The target is ripening-related protein 2 from Solanaceae.

Target sequence: MACSNTLTVEAQRHKKPDGKEGKFSPAVSGRRKAILTINDFGKGGGGGGPSECSGKYYDNSIPIVALSTGWYSKGKRCFEKITIYANGKSTKAMVVDECDTSRGCRNNIVDASEAVWKALGVPKKDWGWLEIFWSD

Starting nanobody, numbered sequentially along the chain: QLQLVESGGGLVQPGGSLRLSCAASGFTISYYWMAWVRQPHGKGLEYIATIRSYSDETYYSDSVKGRFTISRDNAKNTLYLQMNSLKPEDTAMYYCARLFRGNPYILDYKGQGTQVTVSS

Predicted structure:
Amino acid sequence: MACSNTLTVEAQRHKKPDGKEGKFSPAVSGRRKAILTINDFGKGGGGGGPSECSGKYYDNSIPIVALSTGWYSKGKRCFEKITIYANGKSTKAMVVDECDTSRGCRNNIVDASEAVWKALGVPKKDWGWLEIFWSD
Amino acid sequence: QLQLVESGGGLVQPGGSLRLSCAASGFTISYYWMAWVRQPHGKGLEYIATIRSYSDETYYSDSVKGRFTISRDNAKNTLYLQMNSLKPEDTAMYYCARLFRGNPYILDYKGQGTQVTVSS
Repeated sequence: MACSNTLTVEAQRHKKPDGKEGKFSPAVSGRRKAILTINDFGKGGGGGGPSECSGKYYDNSIPIVALSTGWYSKGKRCFEKITIYANGKSTKAMVVDECDTSRGCRNNIVDASEAVWKALGVPKKDWGWLEIFWSD
Repeated sequence: QLQLVESGGGLVQPGGSLRLSCAASGFTISYYWMAWVRQPHGKGLEYIATIRSYSDETYYSDSVKGRFTISRDNAKNTLYLQMNSLKPEDTAMYYCARLFRGNPYILDYKGQGTQVTVSS
């Protein structure tokens, strides 16, 4: 949902799009560089409707993710586990949803439950936007 | 029922101060990048201040840097904008906004706004 209201401010220039918009995610070469974001997968949590893979909501204590459209791959990754690498640690998470690039999601997003952030031991100050790697 | 309700606007003299508030409901503001955007009459939206999800990291446009301060109280689910040293060019409708977590350069939701008028 990119619209005329998607204005850039000077303060956000340090976070400007880096050419990662669009429905096609970066090509795979082993571990994939991505941005880890955070989502509330629960009913009534404000994170959108039910998960695209299942039509269900999930408890955020479950290690689950939504992937950018290209990595979601039309549902081919639904219920598959991926490995996420950050902060010198790794954790597995199940793919349950899509971060829809036609609605503005960057093509390099892993949108994860709180459980994933906790498992990686990421300091709270870095939650919500963190450069990470992931693999199948 | 996602809702953002701004308040605290009004008429103020140049050099004056105002504090805007934004009550959020239907979501937890700490999960999201939040912003104040403004729209002068007959002009486009300008992002002026942004606060990062989960942290106190903030960003400001050059037009307001040093004069405005964005903050939030996660316990009250409320966003604030402290505006000091106001100038006539700050006259605008001010909106509280939630930014899209998959791309924080994209406005996800915007409130109805509160008018700020700085008389010369």

All structures and binding outcomes here are computed predictions, untested by experiment.

Q: Do Ser53Asn and Phe100Glu together give the binder better affinity than the starting design has?

A: No, predicted affinity is far poorer. Binder Ser53 only brushes target Trp127 and Gly128, while binder Phe100 rests against target Cys99, Gly104 and Cys105. The candidate cannot be placed reliably on the target, so its new contacts are unknown. Putting a negative charge where a nonpolar ring sat is a plausible cost, but the two changes cannot be separated. The starting design remains the current lead.

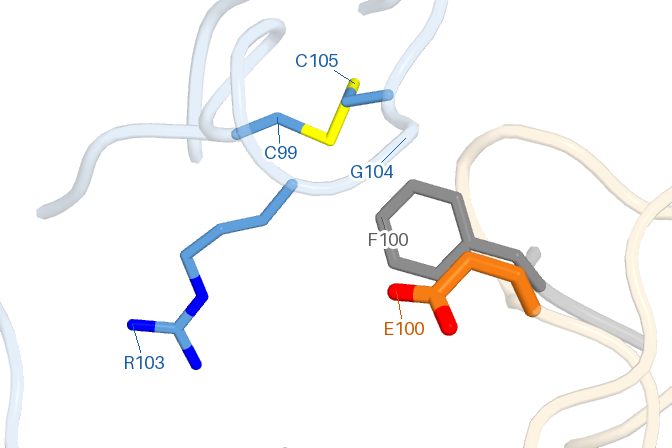
Phe100Glu beside target Cys99, Arg103, Gly104 and Cys105, with the old side chain gray, the new one orange and target residues blue. Throughout, dashed lines are the polar contacts of just the one model drawn; some don't hold up in repeat predictions, and the text doesn't count them.

Q: Can Gly102Asp be regarded as beneficial for engaging the target?

A: No, it is predicted to be severely detrimental. Binder Gly102 makes a backbone-to-backbone hydrogen bond with target Arg106, and with aspartate no dependable binding arrangement emerges. Glycine has no side chain, which probably lets this loop approach the target closely.

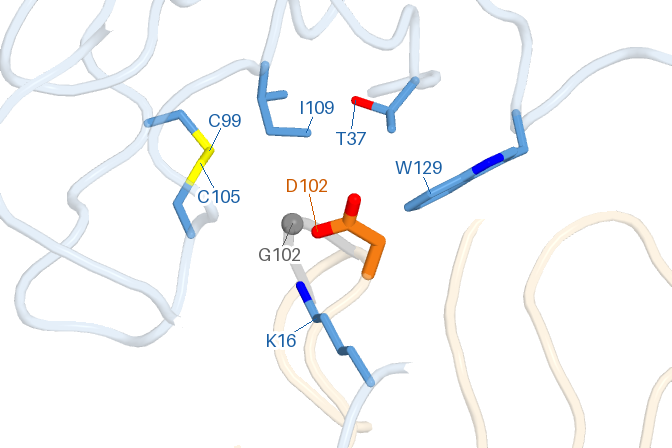
Gly102Asp among target Thr37, Cys99, Cys105 and Ile109.

Q: Should the Arg52Trp candidate bind worse than the current lead?

A: Yes, it is expected to bind far worse. Binder Arg52 hydrogen-bonds to the target backbone at Asp126 and Trp129 and also lies against that tryptophan. The candidate's placement is uncertain. A rigid indole ring probably cannot replace arginine's flexible reach and multiple hydrogen-bond donors.

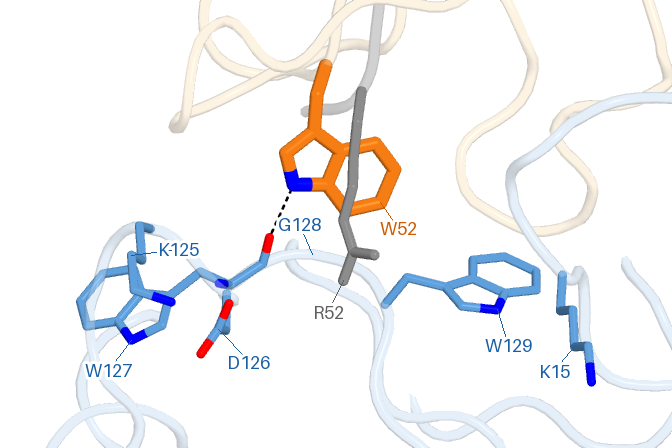
Arg52Trp near target Lys15 and the stretch from Lys125 to Trp129.

Q: What is the call on Pro104Val: keep, cut or indifferent?

A: Indifferent; predicted binding is flat, and proline stays. Both residues sit against target Trp129, suggesting that either compact nonpolar side chain serves. Elsewhere, binder Ser53 gains a hydrogen bond to the backbone of target Trp127, and binder Phe100 and Asp108 reach target Arg103, the aspartate through a salt bridge. These additions bring no net benefit.

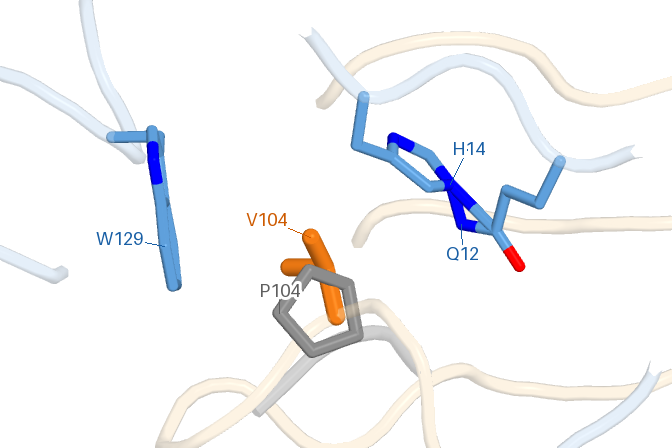
Pro104Val with target Gln12, His14 and Trp129.

Q: Is Trp33Phe worth making?

A: Probably, yes. A gain in binding is predicted, and this candidate becomes the current lead. Both the old and new rings contact target Trp129, but the binder settles into a different position. The smaller ring may allow a more comfortable fit, although the contacts alone do not explain the gain.

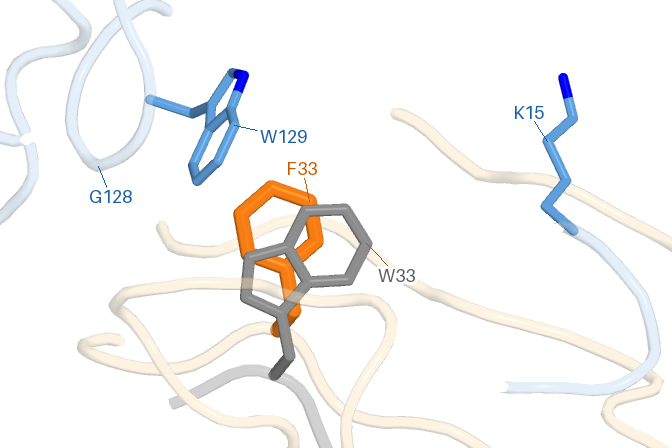
Trp33Phe beside target Lys15, Gly128 and Trp129.

Q: Does Tyr54Phe give better affinity than the current lead has?

A: Yes, predicted affinity is better, so Phe54 joins Phe33 in the current lead. Either ring nestles against target Ile38, Lys124 and Trp127. Removing the hydroxyl may suit this largely nonpolar patch, since sheltering a polar group from water is costly without a bonding partner. The binder also moves, its Tyr31 regaining a hydrogen bond to target Glu114 and its Tyr47 meeting target Leu7 and Val9.

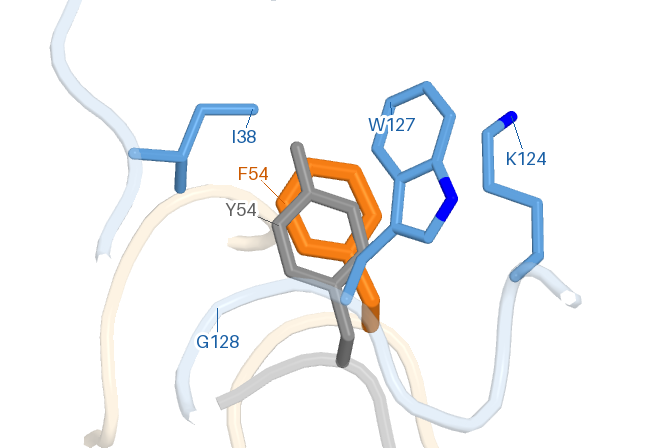
Tyr54Phe among target Ile38, Lys124, Trp127 and Gly128.

Q: Can Tyr32Lys with Phe33Tyr be considered beneficial?

A: No, the pair is strongly detrimental in the prediction. Binder Tyr32 hydrogen-bonds to the backbone of target Gly46, whereas lysine only grazes that region. Binder Phe33 leans on target Trp129, whereas tyrosine hardly reaches it. As the binder shifts, its Arg101 loses target Asn39, though it gains a salt bridge to target Asp97. Either change could be responsible, and neither is kept.

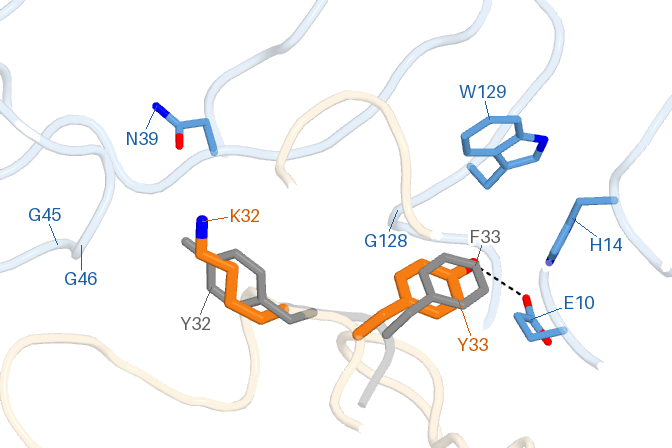
Phe33Tyr and Tyr32Lys with target His14, Asn39, Gly46, Gly128 and Trp129.

Q: Should a candidate carrying Phe100Tyr and Pro104Met bind worse than the current lead?

A: Yes, modelled binding is much worse. In the current lead, Phe100 covers target Gly104 and Cys105, and binder Pro104 meets target Trp129. The candidate yields no trustworthy complex. The added hydroxyl or the longer methionine might be hard to accommodate, but neither is tested alone.

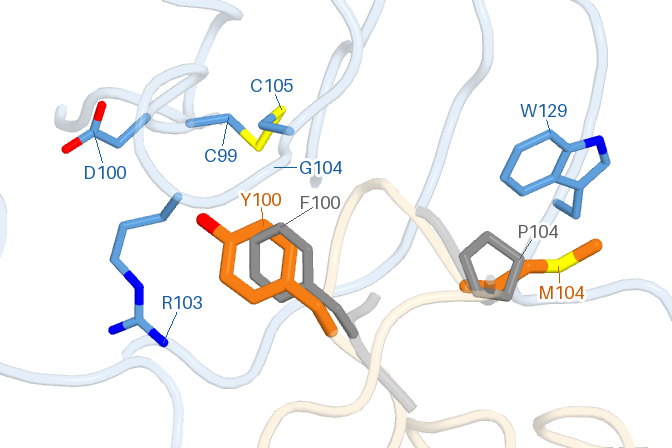
Phe100Tyr and Pro104Met near target Cys99, Gly104, Cys105 and Trp129.

Q: Keep, cut or indifferent on Phe100Met?

A: Indifferent; computed binding is about level, so phenylalanine stays. The ring touches target Gly104 and Cys105, while methionine touches target Arg103 and Gly104. A flexible nonpolar chain therefore seems an adequate substitute. Among other adjustments, binder Arg101 loses its hydrogen bond to the backbone of target Gly47 and picks up contact with target Ile38.

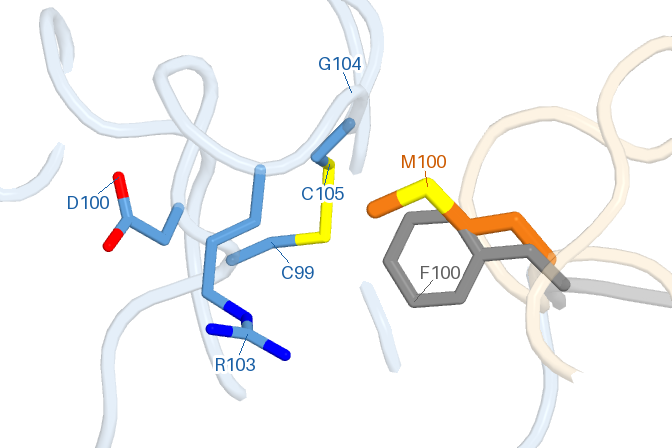
Phe100Met with target Cys99, Asp100, Arg103, Gly104 and Cys105.

Q: How about Ile106His: is it worth it?

A: Probably not; binding is predicted to fall steeply. Binder Ile106 rests on target Gly104, and the histidine candidate has no well-defined position on the target. A polar, flat ring may fit this spot less well than a branched hydrocarbon does.

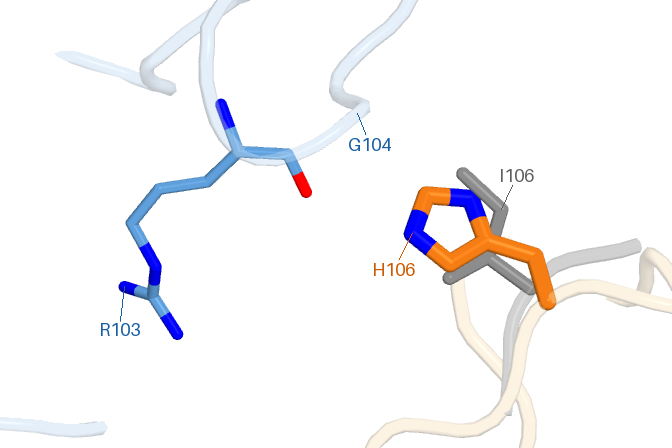
Ile106His, laid onto the earlier design's pose, beside target Arg103 and Gly104.

Q: Do Tyr59Leu and Arg98Glu give better affinity than the current lead has?

A: No, computed affinity is far poorer. Binder Tyr59 has no lasting target contact, and leucine finds one with target Val9. However, binder Arg98 hydrogen-bonds to the backbone of target Gly46, while glutamate holds onto nothing there, and the binder shifts. Glutamate is shorter and cannot donate that bond, making it the likelier culprit, though the pairing leaves this unproven.

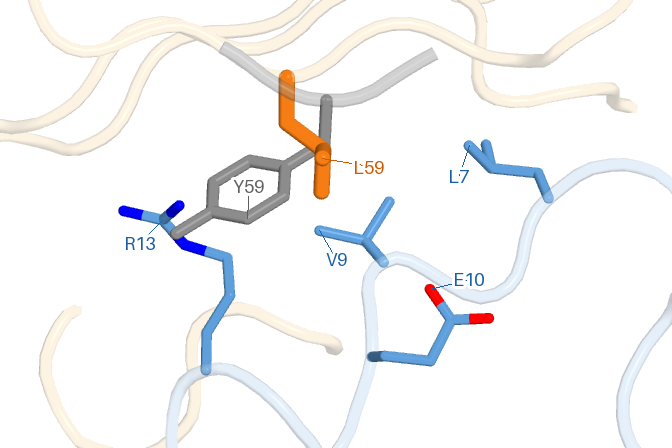
Tyr59Leu near target Leu7, Val9, Glu10 and Arg13.

Q: Can Ser55Trp plus Phe100Lys be regarded as beneficial?

A: No, they are predicted to be highly detrimental. Binder residue 55 contacts target Lys125 either way. Binder Lys100 keeps target Gly104, gives up Cys105, and both touches target Arg103 and hydrogen-bonds to its backbone. Methionine causes a similar rearrangement at no cost, so these contacts do not explain the drop. Positive charge near the target arginine, or tryptophan's bulk, might.

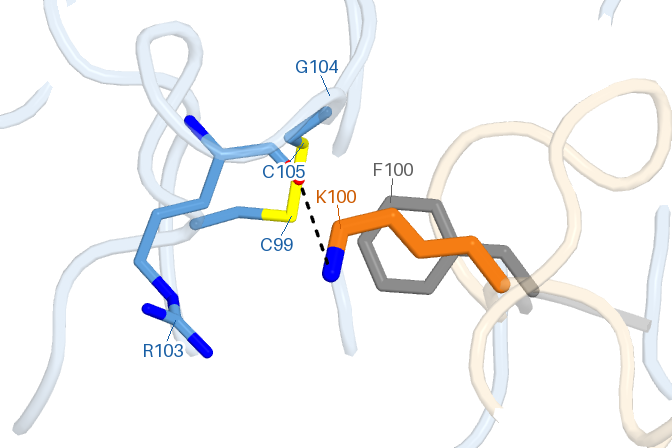
Phe100Lys beside target Cys99, Arg103, Gly104 and Cys105.

Q: Should Tyr32Trp combined with Phe54Leu bind worse than the current lead?

A: Yes, far worse by prediction. Binder Trp32 lies against target Gly46 and Gly47 but lacks tyrosine's hydrogen bond to that backbone. Binder Leu54 retains target Ile38 and Trp127 while losing Lys124. The binder also shifts, and its Tyr47 leaves target Leu7. Both the missing bond and the reduced nonpolar coverage could contribute.

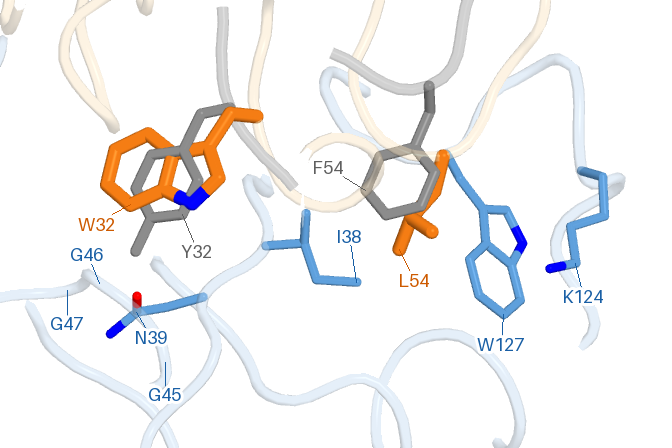
Phe54Leu and Tyr32Trp with target Ile38, Gly46, Gly47, Lys124 and Trp127.

Q: What is the call on Gly102Tyr: keep, cut or indifferent?

A: Cut; predicted binding worsens greatly. Tyrosine reaches target Thr37, Cys99, Cys105, Ile109 and Asp111, hydrogen-bonding to the last. Yet glycine's backbone bond to target Arg106 disappears and the binder moves, breaking contacts from binder Phe54, Arg98 and Phe100 to target Lys124, Gly46 and Cys105, respectively. Together with Gly102Asp, this suggests that a side chain here disturbs the surrounding fit, even when it makes contacts of its own.

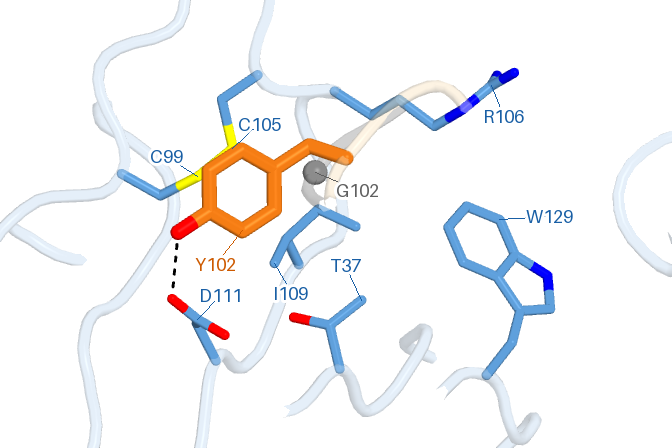
Gly102Tyr among target Thr37, Cys99, Cys105, Arg106, Ile109 and Asp111.

Q: Are Ile29Phe and Tyr105Glu worth making together?

A: Probably, yes. Binding is predicted to improve, and both enter the current lead. Binder residue 29 has no sustained target contact before or after. Binder Tyr105 skims target Thr6, Arg13, His14 and Arg106, and glutamate merely skims target Gln12.

The clearer differences lie elsewhere. Binder Thr28 gains hydrogen bonds to target Asp40 and the backbone of Gly45, and binder Phe54 reaches target Gly128, while binder Tyr31 loses its bond to target Glu114. The new phenylalanine may reshape its loop, but neither change can be credited alone.

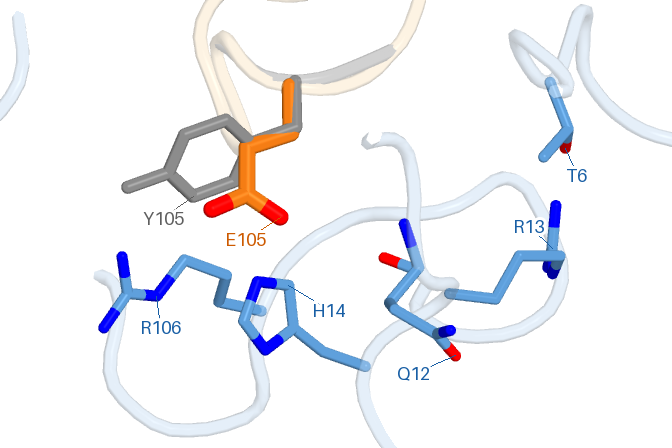
Tyr105Glu near target Thr6, Gln12, Arg13, His14 and Arg106.

Q: Does Phe27Tyr give better affinity than the current lead has?

A: No, predicted affinity is about equal, and phenylalanine is retained. Although the binder shifts, both rings only brush target Gly44, Gly45 and Gly46. The added hydroxyl apparently has little to do at this edge of the interface.

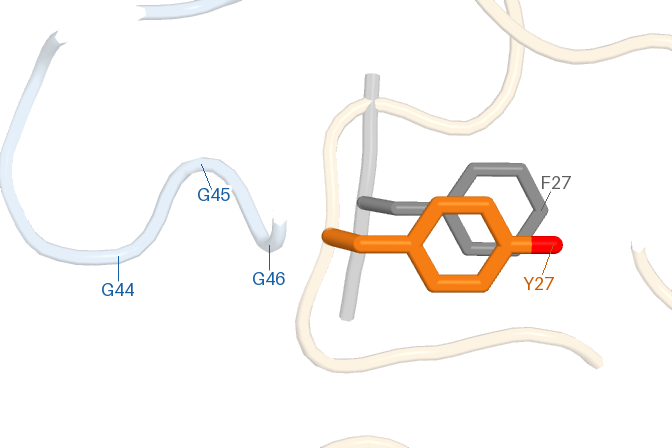
Phe27Tyr beside target Gly44, Gly45 and Gly46.

The best design overall carries Ile29Phe, Trp33Phe, Tyr54Phe and Tyr105Glu. It is predicted to bind far better than the start, and its interface is modelled with confidence.

Final sequence: QLQLVESGGGLVQPGGSLRLSCAASGFTFSYYFMAWVRQPHGKGLEYIATIRSFSDETYYSDSVKGRFTISRDNAKNTLYLQMNSLKPEDTAMYYCARLFRGNPEILDYKGQGTQVTVSS

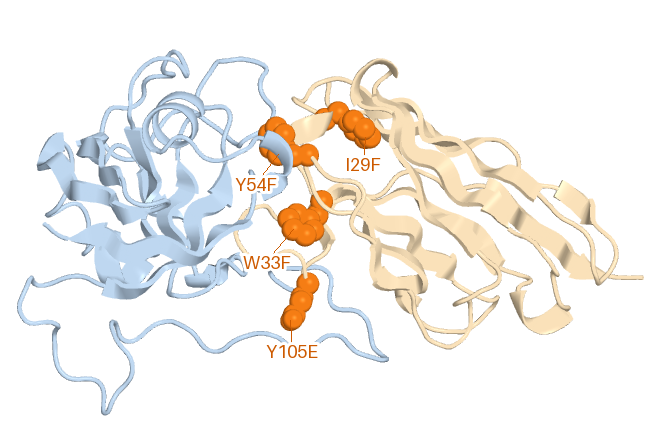
The whole final complex, with the target pale blue, the binder pale orange and side chains that differ from the start as orange spheres.

Against this target, the predictions favor hydrogen bonds to exposed loop backbone, supported by well-sized nonpolar side chains. Binder Tyr32 and Arg98 bond to target Gly46, binder Thr28 to target Asp40 and Gly45, and binder Arg52 to target Asp126, Trp127 and Trp129. Glycine is favored at binder position 102, where the backbone pairs with target Arg106. Alongside it, binder Arg101 forms a salt bridge with target Asp111, and binder Asn103 bonds to target Gly104, though neither position is varied here.

For nonpolar contact, the predictions favor phenylalanine at binder position 33, against target Trp129, and at binder position 54, against target Ile38, Lys124 and Trp127. Binder position 100 accepts phenylalanine or methionine, 104 accepts proline or valine, and 106 prefers isoleucine to histidine. Binder Phe29 and Glu105 are favored as a pair despite having little direct contact.

The predictions argue against adding bulk or charge at binder position 102 and against replacing binder Arg52 with tryptophan. With less certainty, because the evidence comes from paired changes, they also discourage charge at binder position 100 and giving up the hydrogen bonds made by binder Tyr32 and Arg98.